# Tuning a minibinder against L-threonylcarbamoyladenylate synthase

The starting design was a 67-residue minibinder with three helices, set against L-threonylcarbamoyladenylate synthase from Actinomycetota. Its second helix made most of the contacts, joined by the first helix and the loop between them. The target surface beneath mixed hydrophobic side chains with polar groups, lysines and arginines.

Target sequence: MGSTRTAGTCREKGGVEANPALKRGGGGSAPGALASQAAAGTSQVADGASRPAAEAIDAAVRAIRAGELVVLPTDTVYGLGADPREEAAVDRLLTAKGRGRDKPSPVLVASLGQAEGLVERIPDAAAALMRAHWPGALTLVLPARQLGWDLGETNGTVALRMPGHPVALSLLRRTGPLAVSSANLTGRPPATSVAQAREQLGEAVSVYLDGGECRGGAPSTIVGFDGARIRLYREGAVSRSDLSLVGEVAG

Starting binder sequence: PSEELLEEADRLIKAIVEIFGDDPEDEDVYGFITNIESKLKSGKFNPEKLIEYYKREYERRKRRRRR

Backbone model:
Amino acid sequence: MGSTRTAGTCREKGGVEANPALKRGGGGSAPGALASQAAAGTSQVADGASRPAAEAIDAAVRAIRAGELVVLPTDTVYGLGADPREEAAVDRLLTAKGRGRDKPSPVLVASLGQAEGLVERIPDAAAALMRAHWPGALTLVLPARQLGWDLGETNGTVALRMPGHPVALSLLRRTGPLAVSSANLTGRPPATSVAQAREQLGEAVSVYLDGGECRGGAPSTIVGFDGARIRLYREGAVSRSDLSLVGEVAG
Amino acid sequence: PSEELLEEADRLIKAIVEIFGDDPEDEDVYGFITNIESKLKSGKFNPEKLIEYYKREYERRKRRRRR
């Protein structure tokens, strides 16, 4: 079991004025010596509940810009990220997962501004859900802008989430949006630690950002929209009743 | 595609997700959304054949789940 600790750490100062606080505080933990670590690659942590060193985040940014893969923590499980603007990077992600283009990855964002850049419009219900549950384990399927990206068979949509993890948000602020899948081989259990991710993904990944153990638990809730109504496709961390507090839920 | 076909597609997506197995990945769910509902809305695919293909996928998954 070994996972009563929240994977992500508490929020960091982000400098983001509109960034809602990571209100997952009830389950979060304050990292002890995280901020002082500067020496080594992807992980120099005490007690496993930590932030990677600034050099590790720098290395992850460079890997993304080079079209390589990065593993990063989120508020659910570890993710496997690629630059969505680079077809070869997306191909690497799909190959590493053992998955075809019929199952495109969601895109993670660091801000509402990044999300707005990806979609044709944000319906009022989507905006309300973003205000209520982002950052967090909620994925919204929305009509995509013409971005020139090739994520696979998205058929005019994009699946978006602003993750509730300070390491993920720090990376995304620097890289921009990333195509992110769970950090596991397709059909295998998702990774809640870098050790588990490394065992499954090995050298396909250039940088592993160690944020300690992720919580696991319920996956993100996935919704779309039917006019003003919320269309619930998969109930996860955000319940149908929580969605109903924000807007009418279809079906 | 008719509103009836879109509602049938919606029910099928939910049914496939429900029987998929323990904790389908986000990409599985999103993939069913794009490959069923979005393809129907595109008008590029024969809607009855698309729905029938995924009904067979549902039945195959249902049988594996039962053993």

All structures and effects on binding described here came from computer prediction, not from laboratory measurement. Each trial made one mutation in the current lead, meaning the best binder so far, and was compared with that lead.

## Trial 1: V29L

Binder V29, in helix 2, rested against target I222 and R234. Replacing it with leucine was predicted to be strongly deleterious. L29 reached the same partners, but elsewhere binder E25 lost its salt bridge to target R99. The longer side chain may have fitted only by disturbing its neighbours.

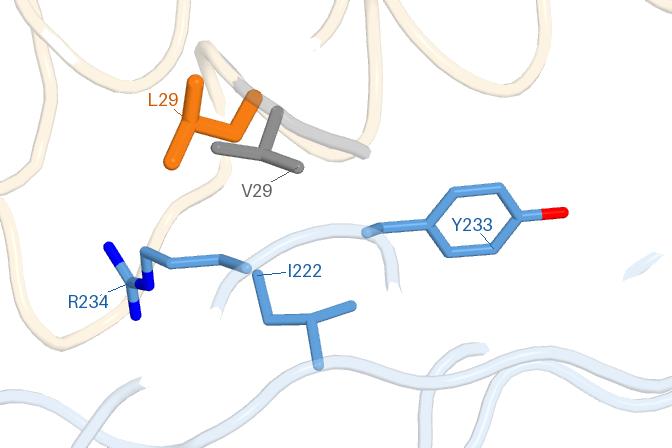
V29L beside target I222, Y233 and R234, with the old side chain in gray, the new one in orange and target residues in blue. The close-ups each come from a single predicted structure, whose polar contacts are dashed; the text follows the consensus of the predictions, so the two can differ.

## Trial 2: Y30W

Binder Y30, in helix 2, sat among target P104, V141, T154, V158 and A159 and hydrogen-bonded to T157. Tryptophan was predicted to be very harmful, and the binder could no longer be placed reliably. The larger ring system probably did not fit this pocket, and it lacked tyrosine's hydroxyl group.

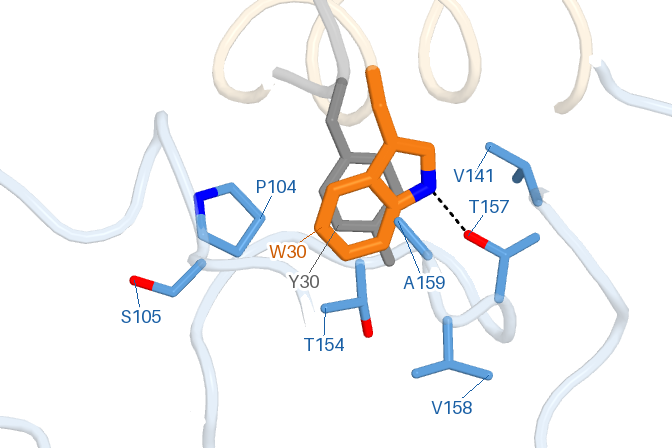
Y30W with target P104, V141, T154, T157, V158 and A159.

## Trial 3: I33L

One turn further along, binder I33 touched target V141 and Y233. The change to leucine was predicted to be deleterious. L33 kept both partners, so the contacts did not explain the result, although the two isomers branch differently and may have filled the space differently.

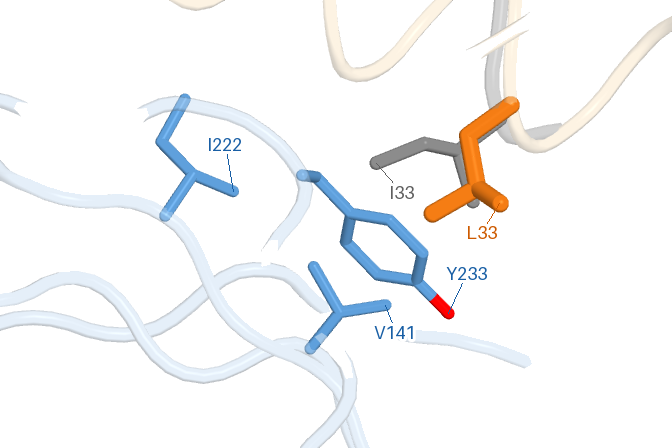
I33L with target V141, I222 and Y233.

## Trial 4: T34Y

Binder T34, also in helix 2, lay against target T154 and formed hydrogen bonds with N155 and the backbone of E153. Tyrosine was predicted to be highly deleterious, leaving the binding mode uncertain. With the helix so near this target loop, there was probably little room for an aromatic ring.

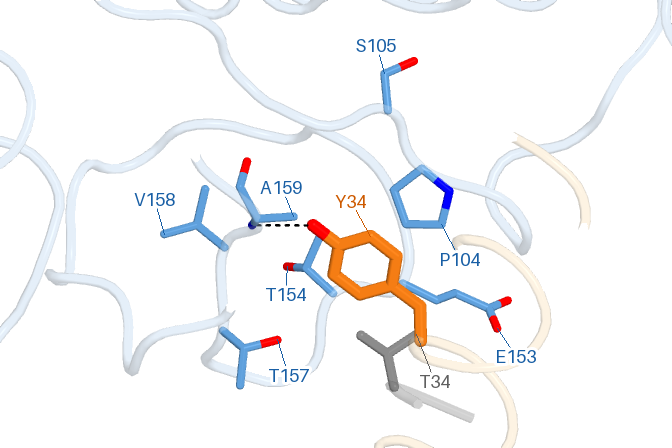
T34Y with target P104, E153, T154 and T157.

## Trial 5: D26Q

At the start of helix 2, binder D26 hydrogen-bonded to target S220, touched I222 and formed a salt bridge with R234. Glutamine was predicted to be strongly beneficial, and this variant became the current lead.

Q26 gave up the salt bridge and the contact with target I222, but kept the bond to S220, settled against P106 and T139, and hydrogen-bonded to T139. Its extra length and neutral amide apparently suited this uncharged patch, which may have been worth more than the ion pair.

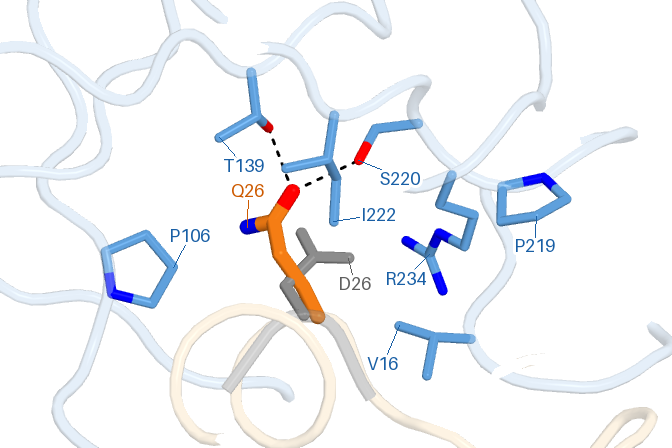
D26Q with target P106, T139, S220, I222 and R234.

## Trial 6: E25L

In the current lead, now carrying Q26, binder loop residue E25 formed a salt bridge with target K97 and hydrogen bonds with S182 and N184. Leucine was predicted to be very harmful. L25 only grazed target S182 and R234. The lost bonds were not necessarily the cause, since placing a bulky hydrophobic group in polar surroundings may itself have been costly.

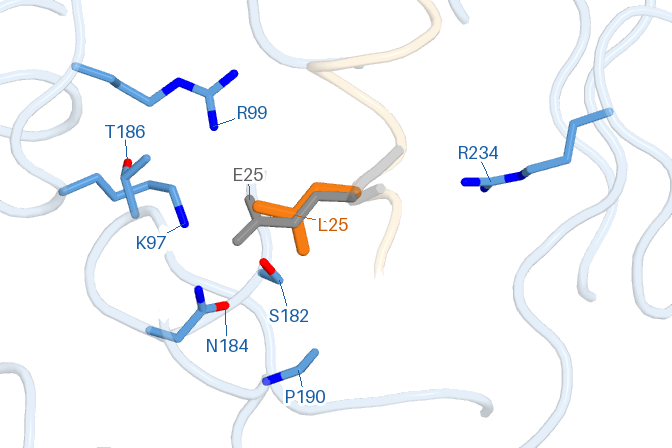
E25L with target K97, S182, N184 and R234.

## Trial 7: E57P

Binder E57, in helix 3, made only a glancing contact with target K103. Proline here was predicted to be strongly deleterious. P57 had no consistent partner, and the binder shifted, losing salt bridges to target K97, R229 and R231. Proline cannot donate a backbone hydrogen bond, so it may have distorted the helix and affected the interface from a distance.

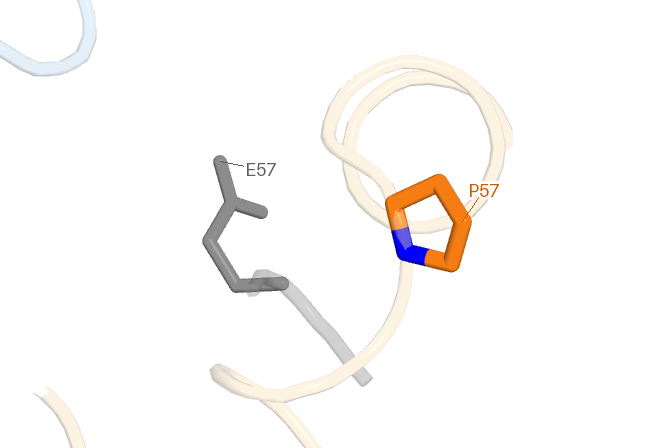
E57P with the previous binder overlaid on the new pose and no target residue near enough to draw.

## Trial 8: K14E

Binder K14, in helix 1, sat near another positive charge, target R240. Reversing its charge with glutamate was predicted to be severely harmful, and no dependable arrangement of the complex emerged. Simple charge pairing would have suggested the opposite, and the contacts offered no explanation.

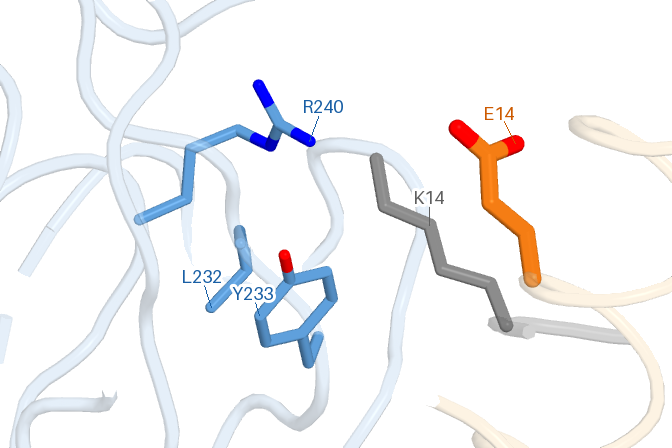
K14E with target L232, Y233 and R240.

## Trial 9: V29E

Binder V29, still against target I222 and R234, was next changed to glutamate. This was predicted to be highly deleterious, and the binder's position became uncertain. Burying a charge beside target I222 probably cost more than the nearby arginine could repay. Together with V29L, this suggested a need for a compact hydrophobic side chain.

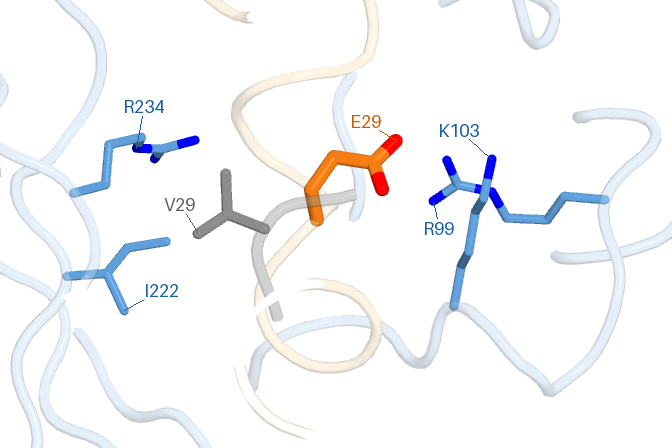
V29E with target R99, K103, I222 and R234.

## Trial 10: E37Y

In the current lead, binder E37 in helix 2 formed a salt bridge with target R231. Tyrosine was predicted to be neutral and was not kept. Y37 instead leaned on target Y233 and hydrogen-bonded to it, so the new interactions may have roughly balanced the lost one.

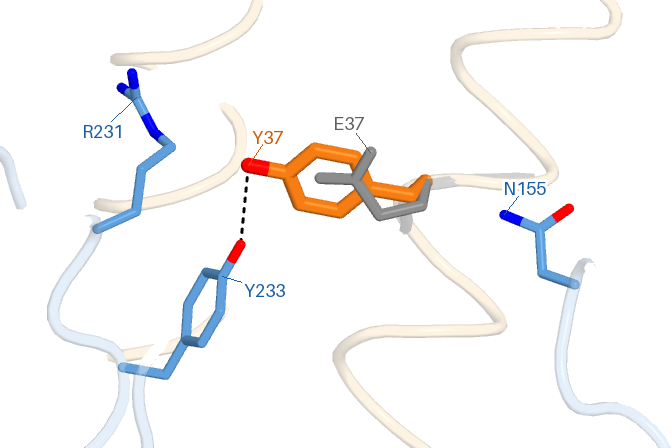
E37Y with target N155, R231 and Y233.

## Trial 11: E37W

The same binder glutamate, paired with target R231, was then replaced by tryptophan. This mutation was predicted to be harmful. W37 hydrogen-bonded to target Y233 but lacked both glutamate's salt bridge and tyrosine's packing, which may have left the exchange incomplete.

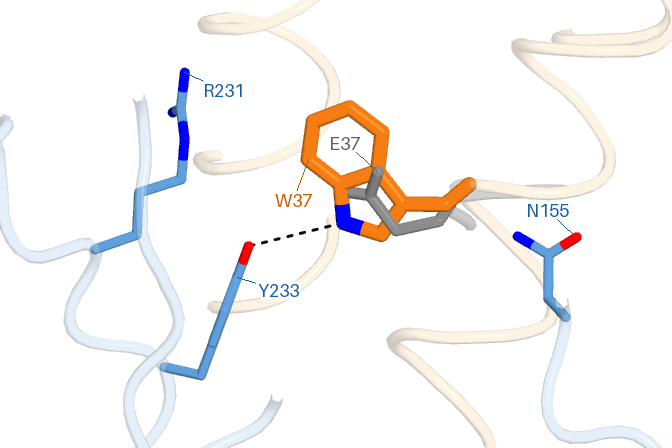
E37W with target N155, R231 and Y233.

## Trial 12: E25G

Glycine removed the binder E25 side chain that had reached target K97, S182 and N184. The change was predicted to be harmless, though it brought no gain and was not retained. G25 merely brushed target R234. Glutamate's bonds thus seemed dispensable, and the earlier leucine penalty more likely reflected hydrophobic bulk or an effect on loop shape.

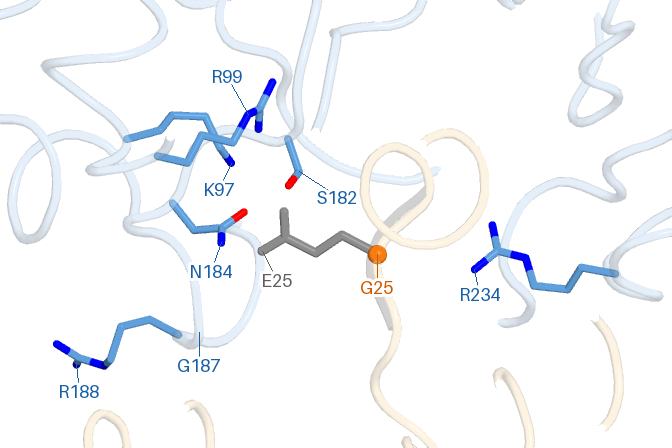
E25G with target K97, S182, N184 and R234.

## Trial 13: K14R

Binder K14, close to target R240, was changed to arginine. This was predicted to be helpful, and the variant, carrying both Q26 and R14, became the current lead.

R14 remained near target R240, but also lay against L232 and Y233 and hydrogen-bonded to the L232 backbone. Arginine's reach and broad guanidinium group probably made these additions possible. Alongside K14E, this suggested that a nearby like charge was a poor guide to what the position needed.

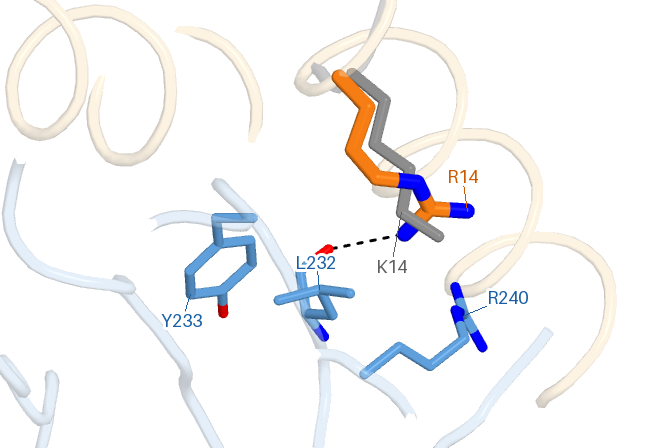
K14R with target L232, Y233 and R240.

## Trial 14: E37D

Binder E37, still salt-bridged to target R231, was shortened to aspartate. The effect was predicted to be neutral, and the current lead kept glutamate. D37 preserved the salt bridge, perhaps because the flexible arginine could meet either acid.

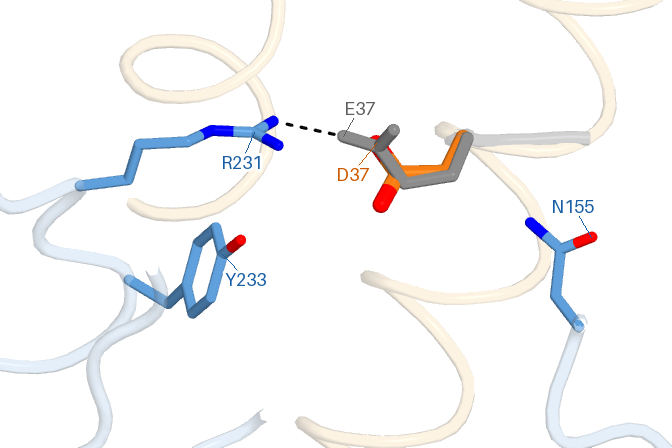
E37D with target N155, R231 and Y233.

## Trial 15: D23L

Binder D23, in the loop before helix 2, had no lasting contact with the target. Leucine was predicted to be neutral and was not adopted. L23 found no regular partner either, which probably explained why so large a chemical change mattered so little.

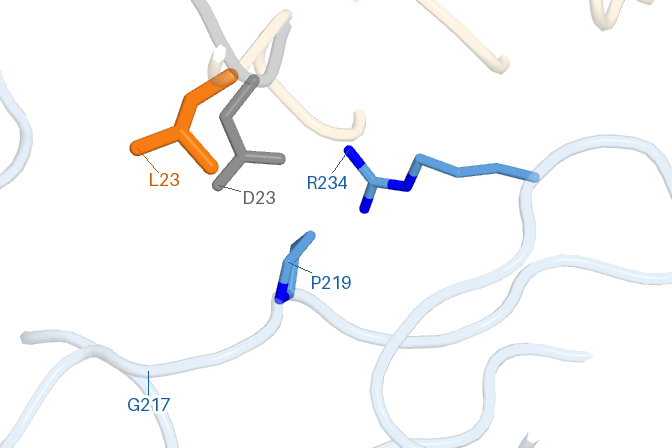
D23L with target G217, P219 and R234.

## The final design and what the predictions favored

The best design combined D26Q and K14R. Together they were predicted to be strongly beneficial relative to the start, and the interface was modelled with confidence.

Final binder sequence: PSEELLEEADRLIRAIVEIFGDDPEQEDVYGFITNIESKLKSGKFNPEKLIEYYKREYERRKRRRRR

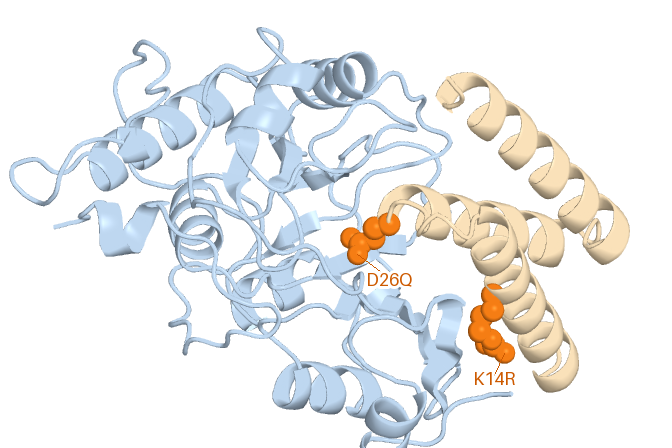
The final complex, with the target in pale blue, the binder in pale orange and side chains that differ from the start as orange spheres.

The predictions favored a closely fitted helix 2 at the centre of the interface. Binder Y30 occupied the pocket around target V141 and T157, compact V29 met target I222 and R234, I33 rested on target Y233, and small, polar T34 lay against the target loop at E153. Every replacement tried at these positions was predicted to be deleterious, arguing against more bulk at 29, 30 or 34, an acid at 29, or leucine at 33.

The predicted gains came from longer polar side chains that combined packing with hydrogen bonding: glutamine at binder position 26, facing target P106, T139 and S220, and arginine at position 14, facing target L232 and Y233. Around this core, binder acids including D10, E27 and D28 paired with target lysines and arginines, although those three were never varied.

Other binder positions were more permissive. Position 37 accepted either acid or tyrosine, position 25 glutamate or glycine, and position 23 aspartate or leucine. The predictions disfavored tryptophan at 37, leucine at 25, glutamate at 14 and proline at 57 within helix 3.